Student: The target is an ankyrin repeat-containing protein, and the binder is a 68-residue minibinder with four helices.

Target sequence: MNKNNTVQLKAAAEVGNIDFFYAVIQDDPYILECMDSIPFVETPLHVAASKGHLKFATEIMMLKPSFALKLNQQGFSPIHLAMQNDQTMMVYRFVNLNKDLVRVRGREGMTPLHFASQIGEVDLLAEFLFLCPESLST

Starting binder: MESLKERLLRVFREFFEEFGEYDPALERGFELLERLFNGEASGEEVEEFERFLERNPRLFRRMRRARR

Backbone model:
Amino acid sequence: MNKNNTVQLKAAAEVGNIDFFYAVIQDDPYILECMDSIPFVETPLHVAASKGHLKFATEIMMLKPSFALKLNQQGFSPIHLAMQNDQTMMVYRFVNLNKDLVRVRGREGMTPLHFASQIGEVDLLAEFLFLCPESLST
Amino acid sequence: MESLKERLLRVFREFFEEFGEYDPALERGFELLERLFNGEASGEEVEEFERFLERNPRLFRRMRRARR
Repeated sequence: MNKNNTVQLKAAAEVGNIDFFYAVIQDDPYILECMDSIPFVETPLHVAASKGHLKFATEIMMLKPSFALKLNQQGFSPIHLAMQNDQTMMVYRFVNLNKDLVRVRGREGMTPLHFASQIGEVDLLAEFLFLCPESLST
Repeated sequence: MESLKERLLRVFREFFEEFGEYDPALERGFELLERLFNGEASGEEVEEFERFLERNPRLFRRMRRARR
């Protein structure tokens, strides 16, 4: 994996430039798989989630869904970072795309439900607690 | 005007009152909900509340309706 290309992917995510992101992937086709193989890595999805780049994050979720489960070096998944950075629309986007993300475990077993409780966001907490996916209602 | 927190806690209390007898599991569930809303719940307590809701589908549905 070319470390310079990793920096470029994150730079694309910082500003939400999906065309630049795809250009880097075209030049280094295995970069996402290599990144996925690293435990505790900050992916472009982490960066986009922190910055609130909704369209960029949606593209990454479609291209490499496994990144939504990756923990960065601090033990946070992208949805945890979105919550930490007050990116409320990003949090709803993640849950709409994959309802199981409300229970993804981060550092110390902390979930997005736990984060919602910690910050006292009753609307988010109620949304996450009383979400009715088919798997929970059966 | 009643906040969402107040409404959800009220709906839970009403469910408990309709039960007609003391149920320690319902009392624990109410305590957990208060801790969640106050930012005091551990990750394990969040999971405990989720399991509690799975065992109490009538309450789950009432609280979901109250959320709307």

Where do they meet?

Tutor: On a mostly helical surface running from about R103 to T138, with both hydrophobic and polar side chains. Here, residues numbered above 100 are the target's, and the rest are the binder's. Every structure, gain, loss and tie we discuss is computed rather than measured. Each design is compared with its parent, the best design so far.

Student: What does L36E/R64E do?

Tutor: Predicted binding is much weaker, with no reliable pose. In the parent, L36 on helix 2 grazes S117, L125 and L129, while R64 on helix 4 lies against F130 and C132. Carboxylates probably suit these largely nonpolar surroundings poorly, but the two effects cannot be separated.

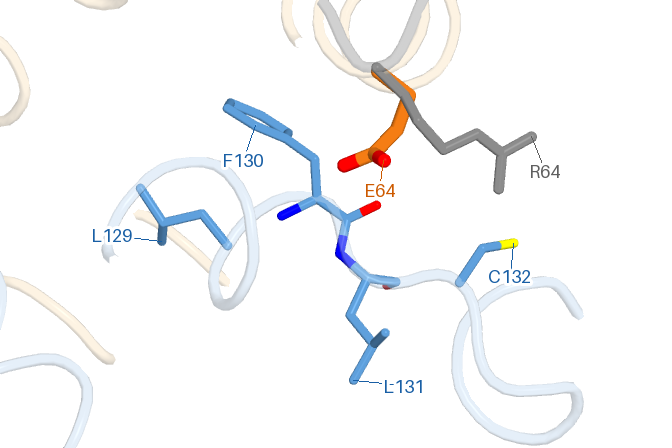
R64E is overlaid on the parent's pose near L129, F130, L131 and C132, with the old side chain gray, the new one orange and target residues blue. Dashes in these pictures mark polar contacts in a single prediction; the text follows the consensus of the predictions, so the two can differ.

Student: And L53Y/M63Y?

Tutor: It is strongly disfavored by the calculation. L53 on helix 3 and M63 on helix 4 both rest on F130, and with tyrosines the binder cannot be placed confidently. Two bulky rings may crowd that phenylalanine.

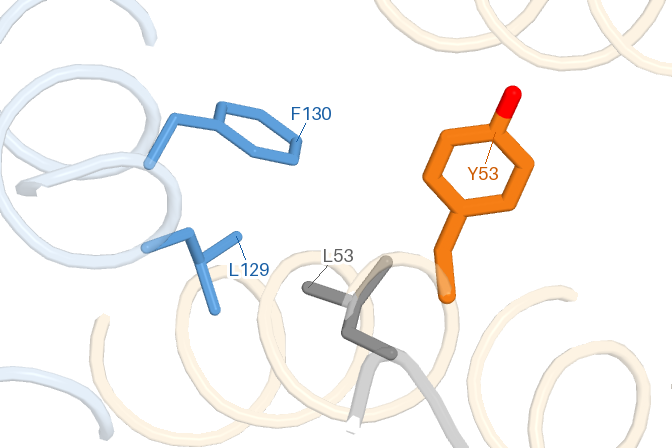
L53Y is overlaid on the parent's pose beside L129 and F130.

Student: What about F37Y?

Tutor: Predicted affinity falls. F37 on helix 2 contacts L125, whereas the variant's placement is uncertain. Tyrosine adds only a hydroxyl, which may be costly to bury without a hydrogen-bond partner.

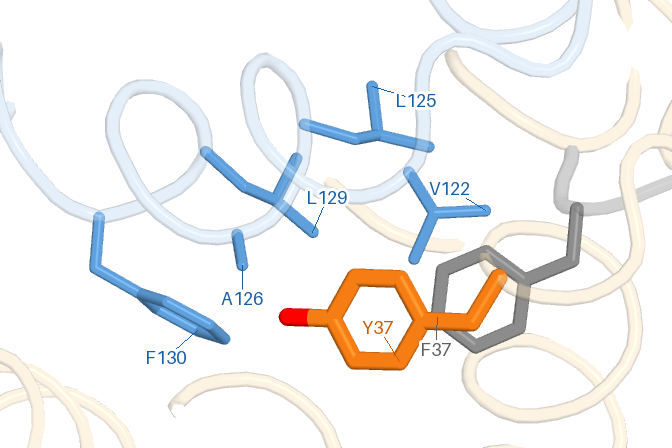
F37Y is shown with V122, L125, A126, L129 and F130.

Student: How does L36Y fare?

Tutor: It comes out far behind in the prediction. Leucine's light contacts with S117, L125 and L129 give way to an unresolved interface. A light contact need not mean there is room for a ring.

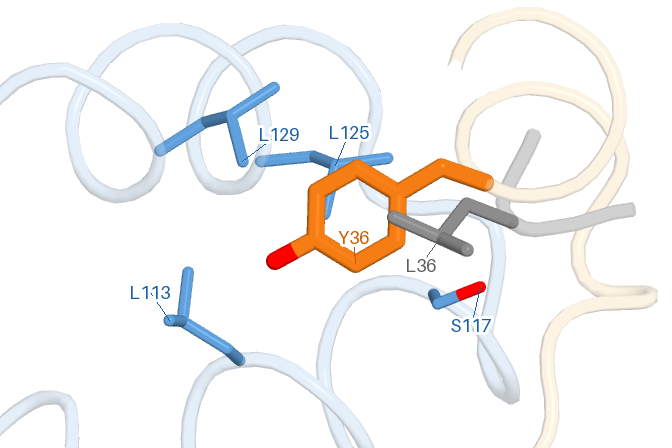
L36Y appears with L113, S117, L125 and L129.

Student: What happens with G43M?

Tutor: Predicted binding is stronger, and this becomes the parent. G43 on helix 3 only skims H114, while methionine lies against G109, M110 and H114. Its flexible, nonpolar side chain plausibly covers surface that glycine cannot reach. Elsewhere, R67 gains contact with F130.

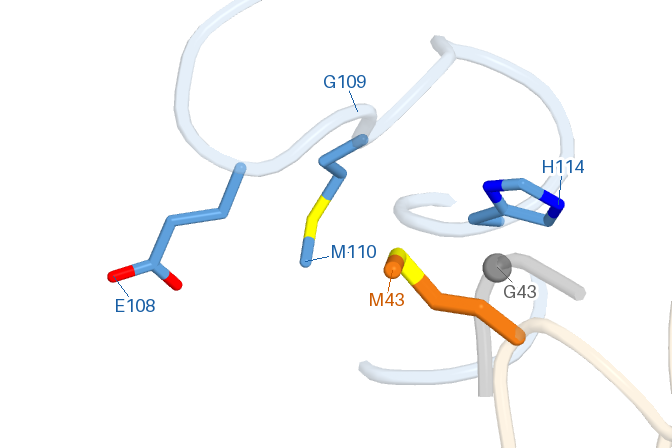
G43M is shown with E108, G109, M110 and H114.

Student: And R64K?

Tutor: It is predicted to be tolerated, with no real gain, so the parent stays. Lysine leans on F130 as arginine does, suggesting that either long, positive side chain serves.

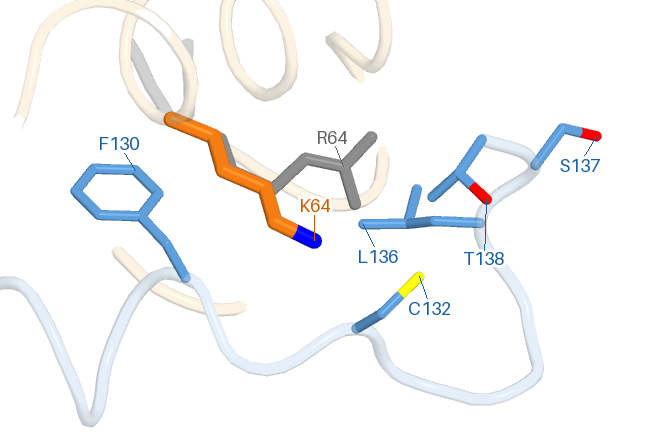
R64K appears with F130, C132 and L136.

Student: What does F37Y do in this parent?

Tutor: Predicted affinity falls sharply. F37 now sits against both V122 and L125, and tyrosine again leaves no dependable pose. That fits a hydrophobic patch that accepts a hydroxyl poorly.

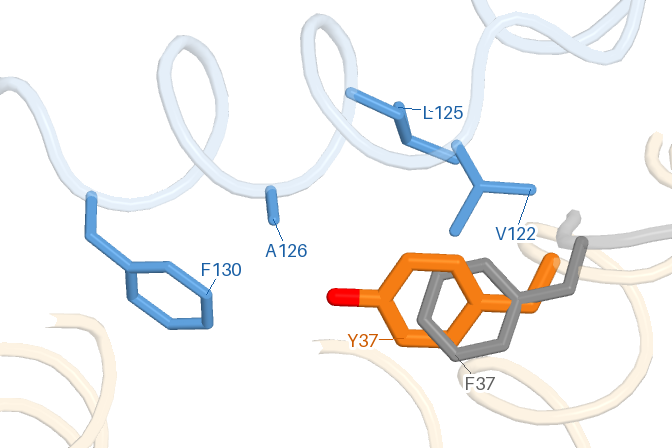
F37Y is drawn beside V122, L125, A126 and F130.

Student: What about F49H/F60W?

Tutor: The pair is predicted to be very damaging. F49 on helix 3 meets L129, and F60 on helix 4 meets F130 and L136, but the variant's contacts cannot be assigned. Histidine's polarity, tryptophan's bulk or both could be responsible.

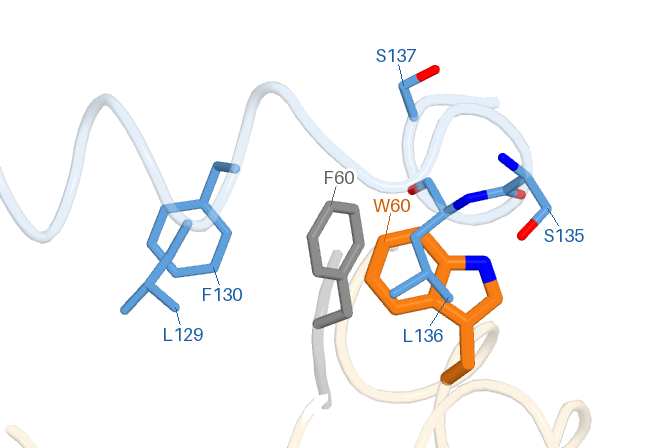
F60W is overlaid on the parent's pose near L129, F130 and L136.

Student: And L36E alone?

Tutor: Predicted binding is weaker. In this parent, L36 nestles against L125 and L129 and makes a backbone hydrogen bond to S117. Glutamate loses that bond and only brushes those residues and G120, probably because its charge fits badly beside leucines. A new contact between F60 and P133 does not compensate.

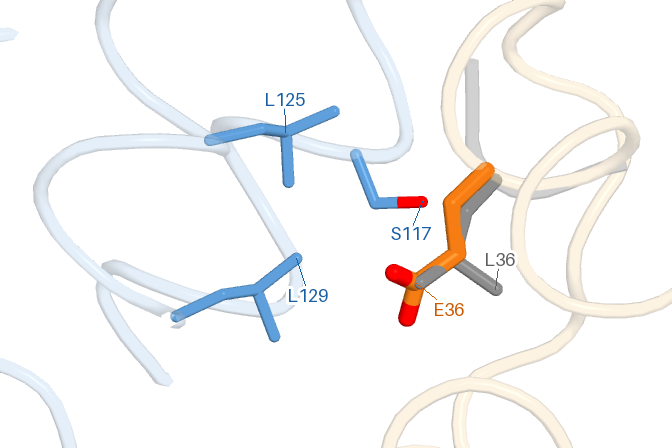
L36E is shown with S117, L125 and L129.

Student: How does G39N do?

Tutor: It is disfavored by the calculation. G39, in the loop after helix 2, grazes S117 and Q118. Asparagine adds a faint touch on G120, while F60 loses L136. These small shifts do not clearly explain the result.

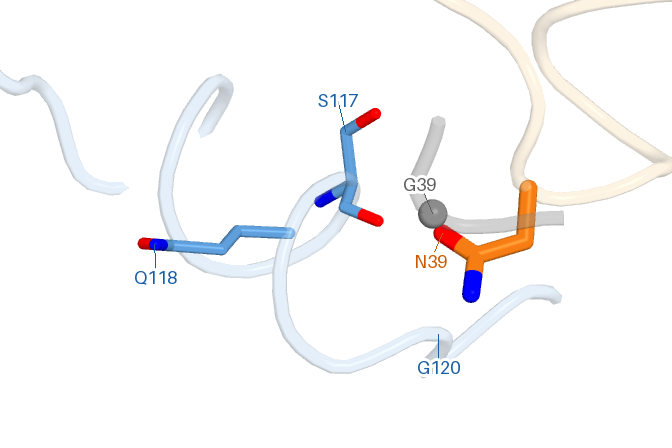
G39N appears with S117, Q118 and G120.

Student: What about P57I?

Tutor: It comes out far behind in the prediction, with no trustworthy pose. P57 on helix 4 hardly reaches L136, so contacts explain little. Proline's constrained backbone may help set that helix's position.

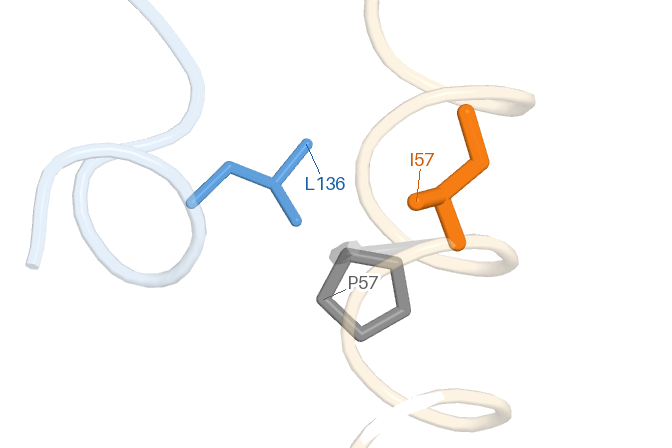
P57I is overlaid on the parent's pose beside L136.

Student: And G39A/E47D?

Tutor: Predicted affinity rises, and both substitutions pass into the parent. A39 keeps the light contacts with S117 and Q118 and skims G120. On helix 3, E47 has a salt bridge to R105 and rests on H114, and the shorter D47 trades these for a hydrogen bond to H114. Neither substitution can be credited alone, and reaching G120 seems insufficient, since asparagine does that too.

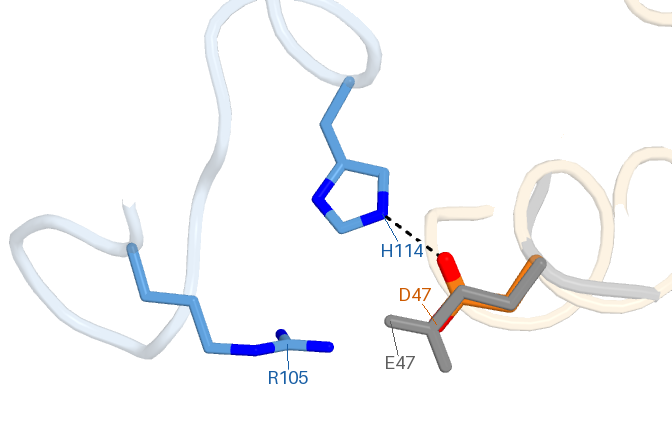
E47D is shown with R105 and H114.

Student: What does L4Y do?

Tutor: Predicted binding is much weaker. L4 on helix 1 lies against D123, whereas tyrosine meets A126 and E127. K5 gains V122, but L36 loses L129. The larger ring may shift how the binder sits, though the contacts hardly explain so large a drop.

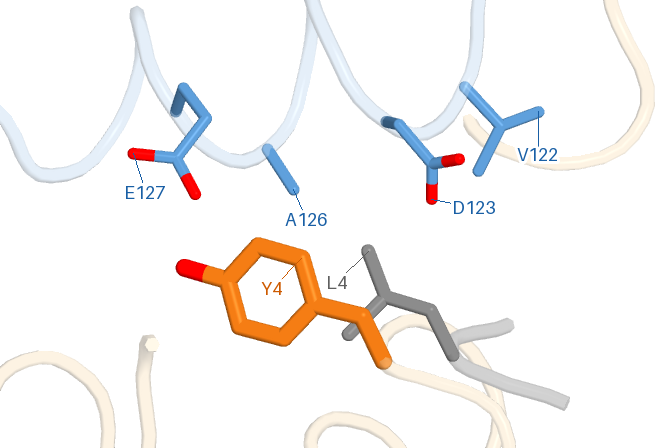
L4Y appears with V122, D123, A126 and E127.

Student: How about D47S/E50R?

Tutor: It comes out behind in the prediction. S47 preserves the hydrogen bond to H114. E50 on helix 3 forms a salt bridge with R103 and rests on L113, while R50 merely grazes L113, F128, L129 and P133. The charge reversal is the likelier cause, although it is not isolated.

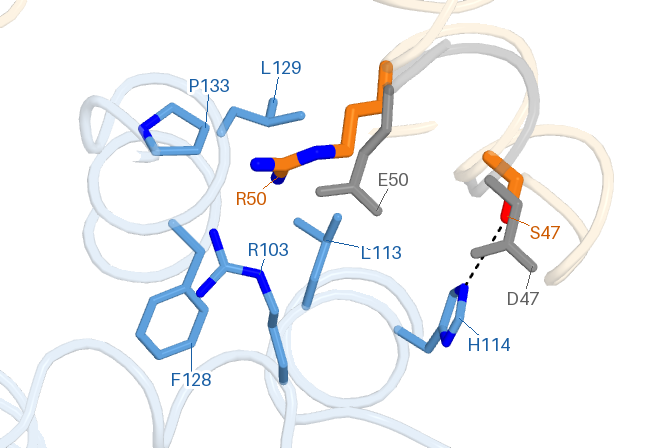
D47S/E50R is drawn with R103, L113, H114, F128, L129 and P133.

Student: And F37W/M63Y?

Tutor: It is heavily disfavored by the calculation. The parent has F37 against V122 and L125 and M63 against F130, while the variant has no convincing placement. Both side chains grow, so either may overfill its space.

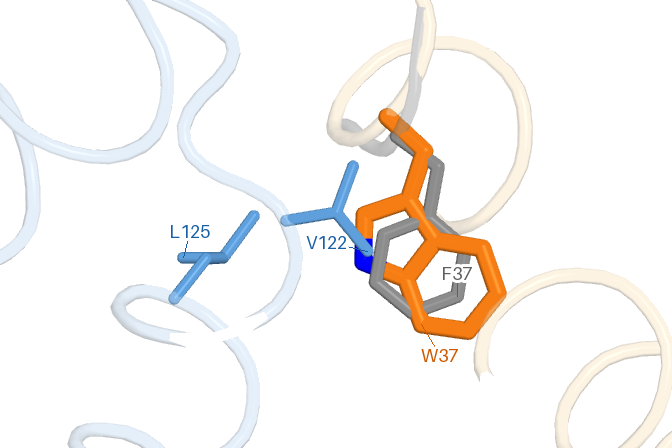
F37W is shown beside V122 and L125.

Student: What happens with E54D?

Tutor: Predicted affinity is essentially unchanged, and the parent is kept. E54 on helix 3 has no consistent target contact, and aspartate just brushes L136, while K5 gains V122. The position appears peripheral.

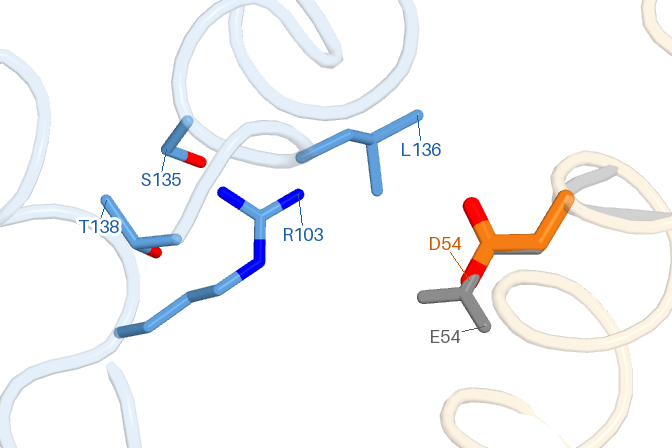
E54D appears with R103, S135, L136 and T138.

Student: What about R67S?

Tutor: It is favored by the calculation and becomes the parent. R67 on helix 4 contacts A126, E127 and F130, with a salt bridge to E127, and serine retains only F130. K5 gains V122, L36 loses L129, and E54 approaches the like-charged E134. These contacts do not readily explain the gain, but they suggest that this salt bridge is dispensable.

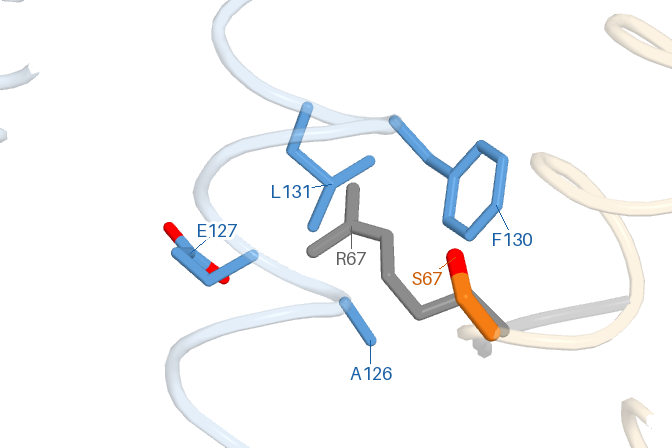
R67S is shown with A126, E127, F130 and L131.

Student: And R64K in this parent?

Tutor: It comes out about level in the prediction, so R64 stays. Both side chains lie against F130 and L131, presumably through their similar hydrocarbon stems.

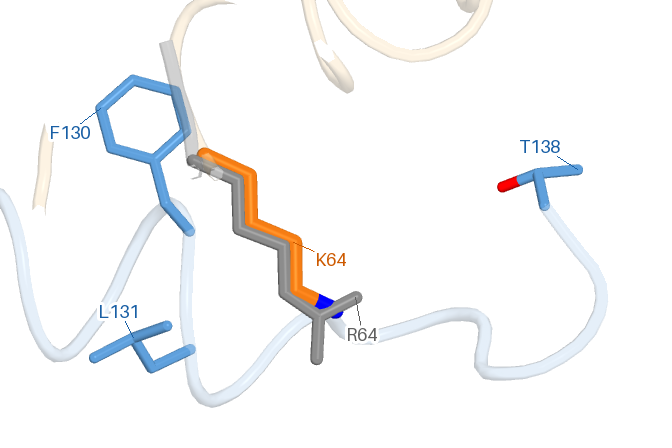
R64K is drawn with F130, L131 and T138.

Student: Which design is best overall?

Tutor: The one carrying G39A/G43M/E47D/R67S. Its predicted binding is far stronger than the starting design's, and its interface is modelled with confidence.

Final binder: MESLKERLLRVFREFFEEFGEYDPALERGFELLERLFNAEASMEEVDEFERFLERNPRLFRRMRRASR

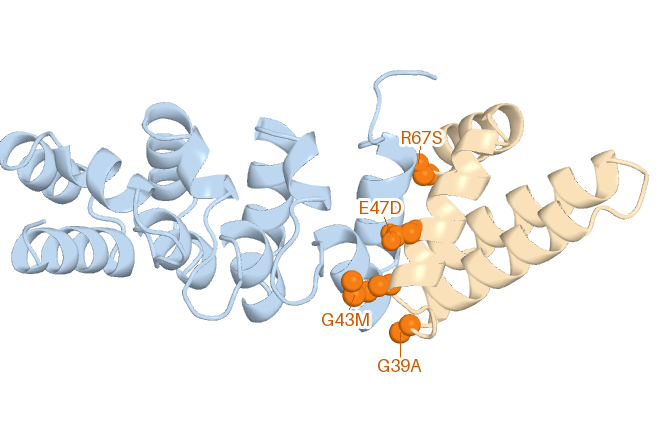
The whole final complex shows the target in pale blue, the binder in pale orange and the side chains that differ from the start as orange spheres.

Student: So what does this target want from a binder?

Tutor: The predictions favor a closely fitted hydrophobic center: L36 and F37 on L125, F37 also on V122, F49 on L129, and L53, F60 and M63 around F130. L4 and K5 flank V122, and either arginine or lysine at 64 covers F130 and L131.

Around that center, they favor methionine at 43 reaching G109, M110 and H114, and a small serine at 67. Alanine at 39 and aspartate at 47 are favored as a pair, with D47 hydrogen-bonding to H114. Glutamate at 50, opposite R103, is probably worth keeping.

They disfavor charge or a tyrosine ring at 36, tyrosine at 4 or 37, asparagine at 39 and isoleucine in place of P57. The paired substitutions that put larger aromatics around F130 are disfavored too. Added bulk seems to pay where surface lies uncovered, as at 43, and to cost where side chains already fit.